Q: The target is methylated-DNA--[protein]-cysteine S-methyltransferase from Candidatus Acetothermia bacterium: MPTEGAPILEILRRELNEYFLGQRADFTVPLSLSGPPFFLRVWEELRRIPYGERITYGELASSMGRPGAARAVGQALARNPLPILIPCHRVVGKHGLGGFGPGLHWKKRLLELEQTYREKFSPR

The starting binder is a nanobody: DVQLVESGGGLVQPGGSLRLSCAASESIADIFILAWYRQGPGEQRELVAVIIGDSLPAYADSVKGRFTISRDNAKNMVYLLMSNLRPEDTAVYYCNRDGGGPWGQGTQVTVSS

Backbone model:
Amino acid sequence: MPTEGAPILEILRRELNEYFLGQRADFTVPLSLSGPPFFLRVWEELRRIPYGERITYGELASSMGRPGAARAVGQALARNPLPILIPCHRVVGKHGLGGFGPGLHWKKRLLELEQTYREKFSPR
Amino acid sequence: DVQLVESGGGLVQPGGSLRLSCAASESIADIFILAWYRQGPGEQRELVAVIIGDSLPAYADSVKGRFTISRDNAKNMVYLLMSNLRPEDTAVYYCNRDGGGPWGQGTQVTVSS
């Protein structure tokens, strides 16, 4: 089993495995993000969406002070460099799931997984 | 049980290239994380590369920029394209889904100077 000083890749693999087993909701692997300022702000806002919850693209745009910018928010989500760790899967369309870089069938499974374990990780 | 069978290893010169294949006995379409590991002589098995979802790779620092992991769900295959090979890449290479076994026989890669 990895210990302190484990390579970042093994930490990522382990934490993702724990996440899929319903044993982890938050990630400790270090993130270094770069991109346009708007994308960075969207990605930061994504990290505030709690495990097991979802919002619409329009709601995310509104929470950023940009009502009507849902399409631009969607573009930032499509460029998400670290899906799951930056939880773009928690943003859905008003009438459907929307997109997801790793594959739309994975978005559905991630949302189902988080719904299954939401009470375990709920802050109350 | 998903069985994963590695192939494509061999003897190569330093600086050479080699593509490893991993054939799955069942569909891999529903396997979220697939990985390549390697074990050199007298060493512990180490994680080399992962592919997350259908297309998102990550690599160990020692191989970054030289190795490429990919998957083909239609063919139930995982690949590791190795370029600019070095003697320290000599190892038995294994593919695996969760890092905990069962492990296949692996495929030997030998980079001779």

How does it sit?

A: Every structure and outcome here is a computed prediction, not a laboratory measurement. Numbering is sequential along each chain, not antibody-style.

In CDR1, Phe32 packs against target Phe20, Ile84 and Trp106, Ile33 against target Leu16, and Asp30 forms a salt bridge with target Arg109. In CDR2, Ile52 also meets target Leu16, Leu56 rests on target Pro83, and Asp54 hydrogen-bonds to target Pro102 and Trp106. Val50 and framework Leu47 cover target Leu9 and Arg13. That arginine hydrogen-bonds to framework Tyr37 and the backbone of CDR3's Asp98.

Q: How would you rate the first candidate, with binder Ala29 to Asp, Phe32 to Leu and Leu34 to Val?

A: Harmful, most likely. Leu32 keeps target Phe20 and Trp106 but misses Ile84, and binder Asp98 loses its hydrogen bond. Positions 29 and 34 make little or no contact. The smaller side chain at 32 is a suspect, though not tested alone.

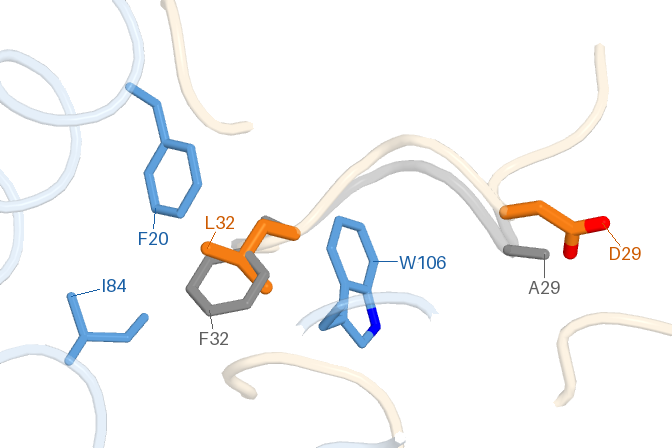
Phe32 to Leu and Ala29 to Asp near target Phe20, Ile84 and Trp106, with old side chains gray, new ones orange and target residues blue. Each close-up shows one of several predicted models, with close polar atoms joined by dashes; the description keeps to bonds found in a majority of the models.

Q: How does Phe32 to Arg, Ile52 to Val and Asp54 to Tyr compare with the running best?

A: It is predicted to bind far more weakly, with no reliable placement. Hydrophobic packing and Asp54's hydrogen bonds are disturbed together, so no single edit takes the blame.

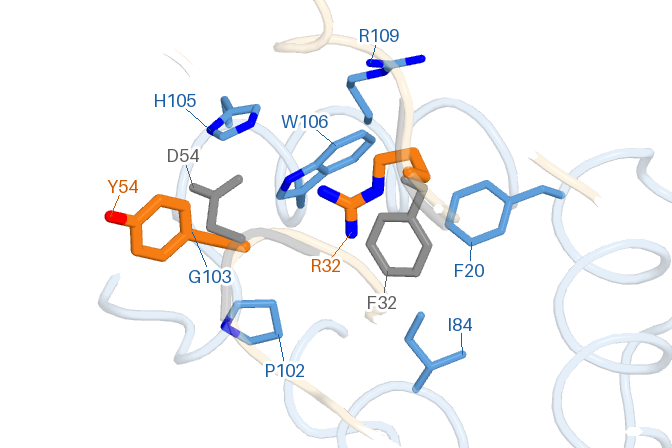
Phe32 to Arg and Asp54 to Tyr, overlaid on the earlier pose near target Phe20, Pro102 and Trp106.

Q: What is the expected outcome of Phe32 to Lys alone?

A: Probably much diminished binding, and the pose is uncertain. A charged side chain presumably cannot replace a ring among the target's hydrophobic Phe20, Ile84 and Trp106.

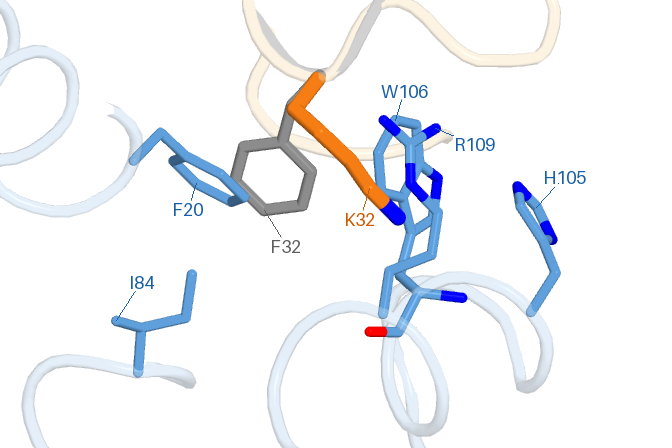
Phe32 to Lys, overlaid on the earlier pose near target Phe20, Ile84 and Trp106.

Q: How do you rate Ile31 to Leu, Ile33 to Tyr and Gly53 to Tyr?

A: Very harmful, most likely. No dependable pose emerges. Ile31 and Gly53 only graze the target in the running best, while Ile33 packs against it. Two added rings may crowd the interface.

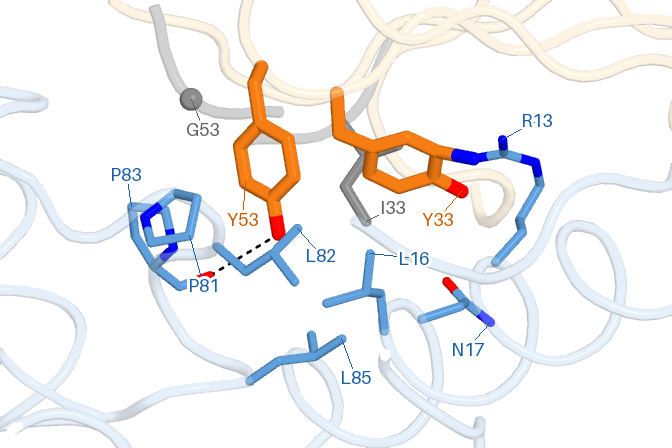
Ile33 to Tyr and Gly53 to Tyr with target Arg13, Leu16 and Pro83.

Q: How does Leu56 to Phe compare?

A: It is predicted to bind more weakly. The CDR2 ring keeps target Pro83 and adds Gly101 and Pro102, but binder Asp98 loses its bond to target Arg13. Extra contact in one place may cost fit elsewhere.

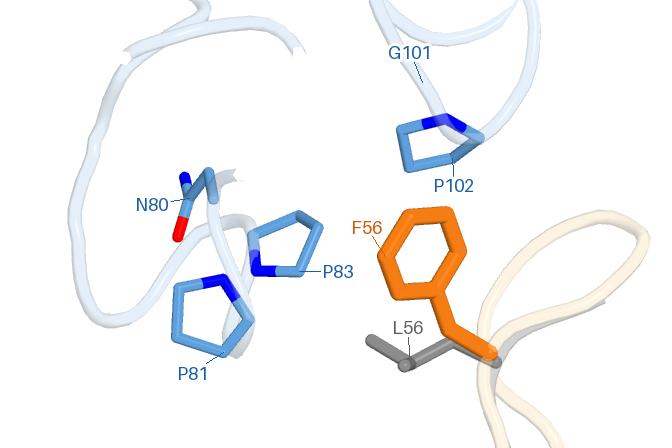
Leu56 to Phe beside target Pro83, Gly101 and Pro102.

Q: What should we expect from Ile33 to Val, Ala58 to Phe and Gly100 to Glu?

A: Probably about unchanged binding, so the running best stays. Val33 only brushes target Leu16, while Phe58 in CDR2 packs against target Leu9, Leu12 and Leu82, which alanine scarcely reaches. Binder Asp54 gains a hydrogen bond to target His105, and Glu100 makes no lasting contact. Gains and losses may cancel.

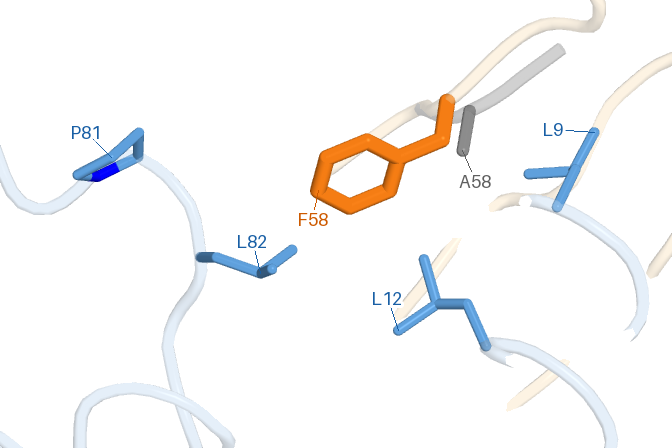
Ala58 to Phe beside target Leu9, Leu12 and Leu82.

Q: Your rating for Ile33 to Ala?

A: Very harmful, most likely, with no trustworthy pose. A methyl group is probably too short to cover target Leu16.

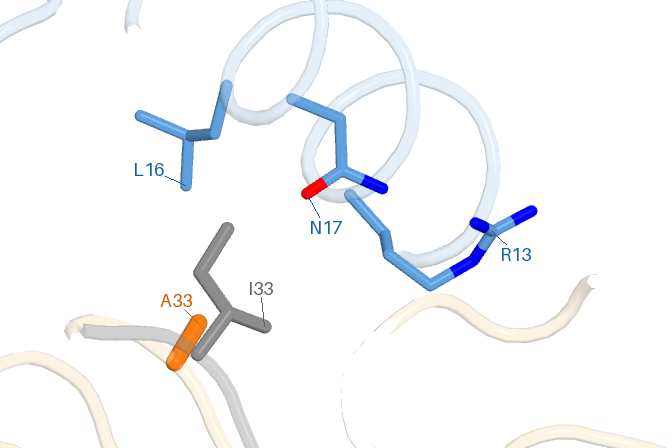
Ile33 to Ala near target Arg13, Leu16 and Asn17.

Q: How does Ile33 to Arg compare?

A: Binding is predicted to be far weaker, and placement is unresolved. Arginine has length, but would bring positive charge beside the target's hydrophobic Leu16 and positive Arg13.

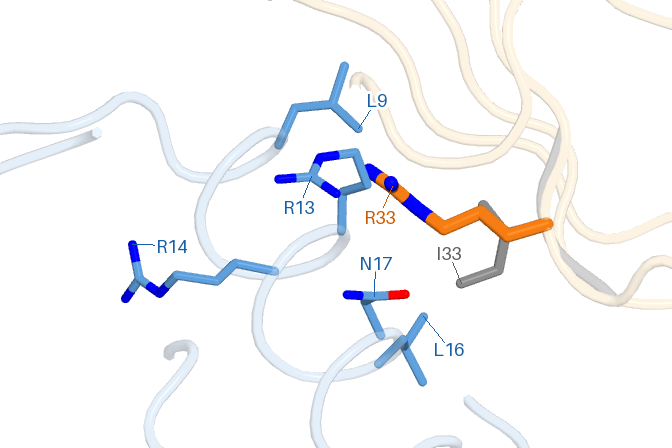
Ile33 to Arg, overlaid on the earlier pose near target Arg13 and Leu16.

Q: What is expected of Ser55 to Gly?

A: Probably diminished binding. A faint contact with target Gly101 disappears and the binder shifts. Its Phe32 and Leu56 reach target Pro102, but Ile52 leaves target Leu16 and Asp98 loses its hydrogen bond. Serine may help hold CDR2's shape, which flexible glycine would loosen.

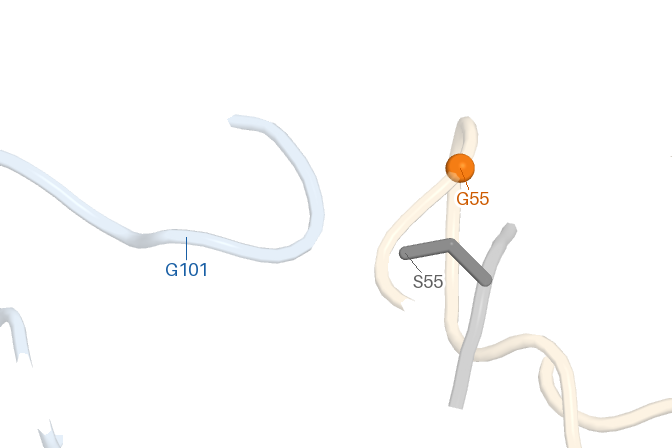
Ser55 to Gly beside target Gly101.

Q: How would you rate Phe32 to Tyr, Ile33 to Ser and Ile52 to Gly?

A: Very harmful, most likely. The binder finds no convincing position. Both isoleucines covering target Leu16 are gone, a plausible cause, so this says little about tyrosine at 32.

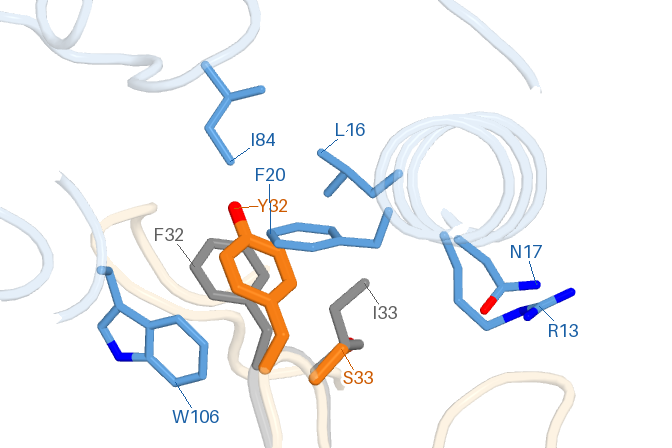
Phe32 to Tyr and Ile33 to Ser, overlaid on the earlier pose near target Leu16, Phe20 and Trp106.

Q: How does Ile33 to Gly compare?

A: It is predicted to bind far more weakly, without a settled pose. As with alanine, the likely problem is lost packing against target Leu16.

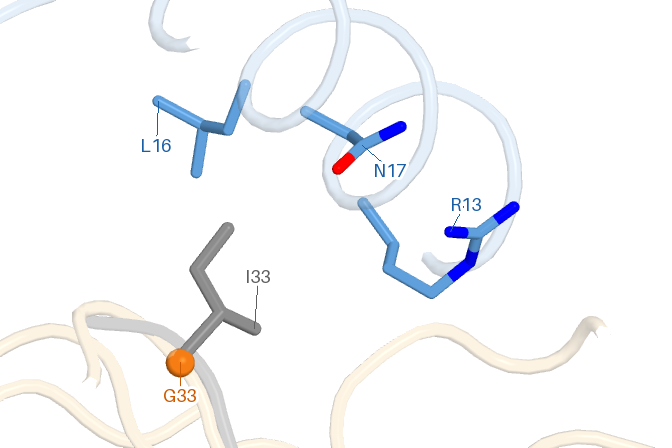
Ile33 to Gly, overlaid on the earlier pose near target Arg13, Leu16 and Asn17.

Q: What is the expected outcome of Gly53 to Val?

A: Probably improved binding, and it becomes the running best. Valine packs against target Pro102 and Trp106, which glycine only grazes, apparently filling a hydrophobic gap. Binder Phe32 trades target Ile84 for Arg109, Ile33 reaches target Phe20, and Asp54 packs against target Trp106.

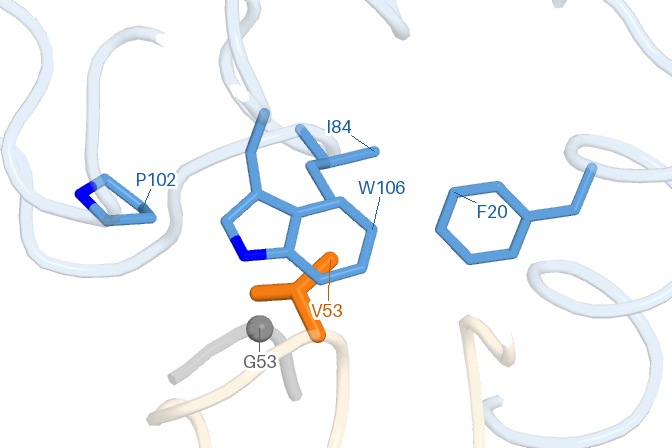
Gly53 to Val among target Phe20, Ile84, Pro102 and Trp106.

Q: With Val53 kept, how do you rate Val50 to Tyr?

A: Very harmful, most likely, and no pose is well supported. Valine sits against the target helix bearing Leu9 and Arg13, where a large ring probably lacks room.

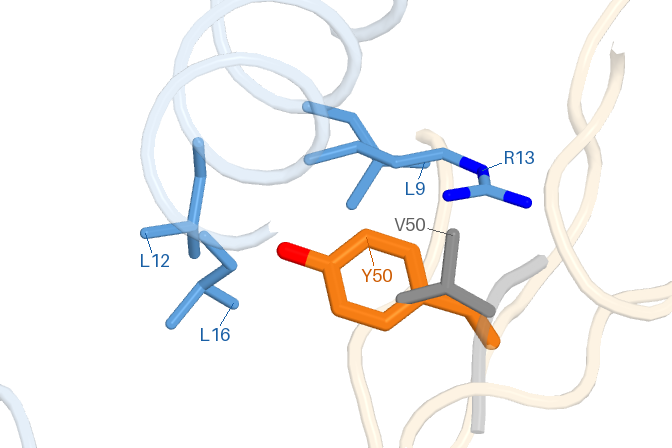
Val50 to Tyr near target Leu9, Arg13 and Leu16.

Q: How does Ala29 to Asp, Asp30 to Glu and Val53 to Leu compare?

A: It is predicted to bind more tightly, and all three edits carry forward. Leu53 keeps target Pro102 and Trp106 and extends to Phe20, Ile84 and Phe100. Glu30 preserves the salt bridge, backbone hydrogen bond and packing with target Arg109, while position 29 stays peripheral. Fuller hydrophobic filling is a plausible explanation, but no edit is isolated.

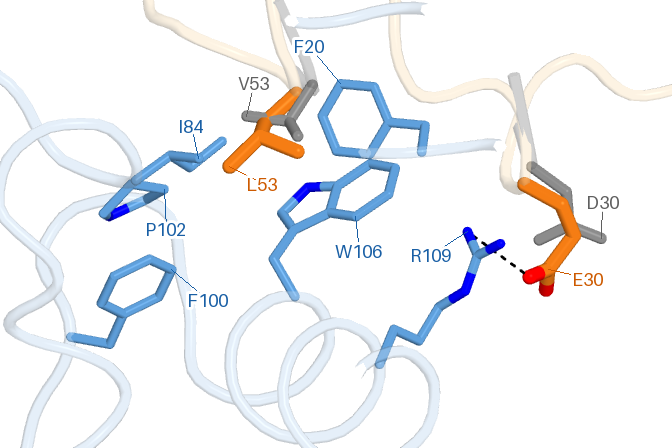
Val53 to Leu and Asp30 to Glu with target Phe20, Phe100, Trp106 and Arg109.

Q: What should we expect from Asp29 to Ala, Ile33 to Val and Leu53 to Gly?

A: Probably much diminished binding. Gly53 vacates the hydrophobic pocket, Val33 only skims target Leu16 and Phe20, and binder Ile52 loses target Phe20. Contacts at 29 remain faint. The combined loss of packing likely explains the drop.

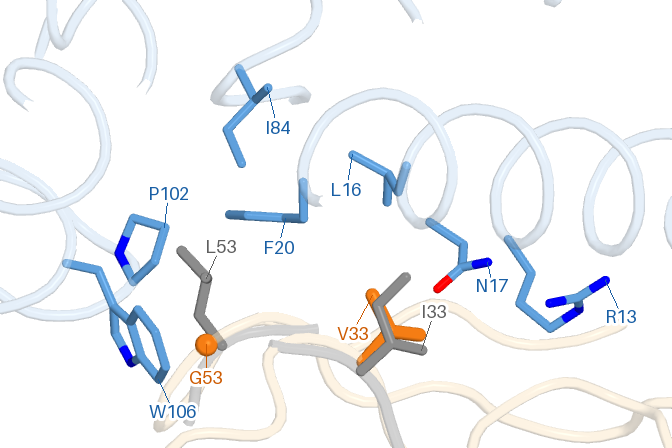
Leu53 to Gly and Ile33 to Val near target Leu16, Phe20 and Trp106.

Q: How would you rate Phe32 to Leu, Asp54 to Glu and Leu56 to Val?

A: Harmful, most likely. Leu32 loses target Arg109, Glu54 lacks the hydrogen bond to target Trp106, and Val56 loses target Pro102. Binder Glu30 also gives up its packing and backbone bond with target Arg109. These conservative edits may each loosen the fit, but their shares are unknown.

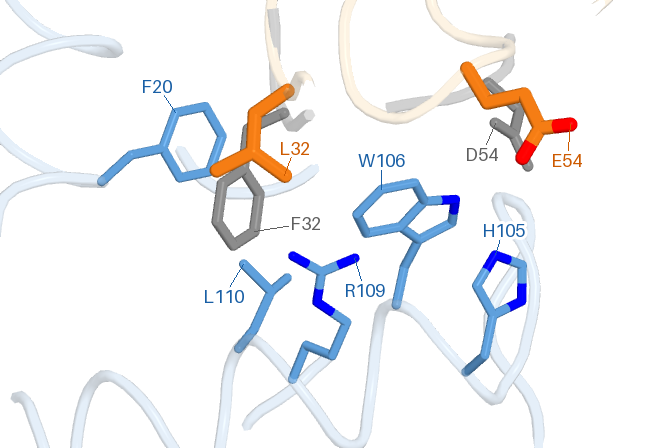
Phe32 to Leu and Asp54 to Glu near target Phe20, Trp106 and Arg109.

Q: Which design is best overall?

A: The one carrying Asp29, Glu30 and Leu53. It is predicted to bind far better than the start, with a confidently modelled interface: DVQLVESGGGLVQPGGSLRLSCAASESIDEIFILAWYRQGPGEQRELVAVIILDSLPAYADSVKGRFTISRDNAKNMVYLLMSNLRPEDTAVYYCNRDGGGPWGQGTQVTVSS

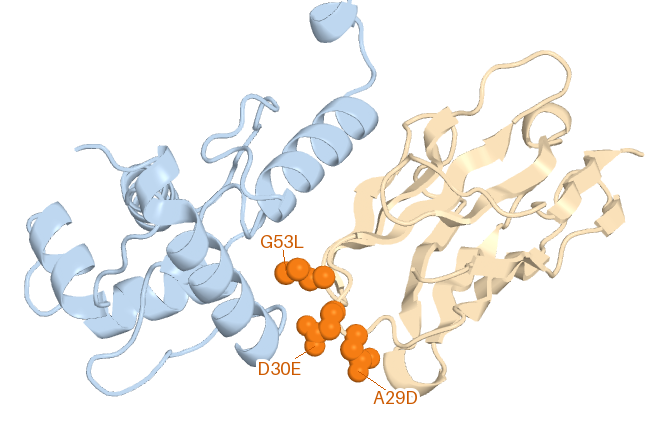
The final complex, with the target pale blue, the binder pale orange and side chains differing from the start as orange spheres.

Q: What does this target want from a binder?

A: The predictions favor well-fitted hydrophobic side chains: Leu53 among target Phe20, Ile84, Phe100, Pro102 and Trp106, Phe32 against target Phe20 and Trp106, and Ile33 and Ile52 over target Leu16 and Phe20. Around them, the best design keeps an acidic residue at 30 for target Arg109, Asp54 for target Trp106, and Tyr37, Leu47, Val50 and the Asp98 backbone for target Arg13.

They disfavor positive charge at 32 or 33, tiny residues at 33, and glycine at 53 or 55. Bulk appears to help only where there is room: tyrosine at 50 and phenylalanine at 56 are both predicted to weaken binding.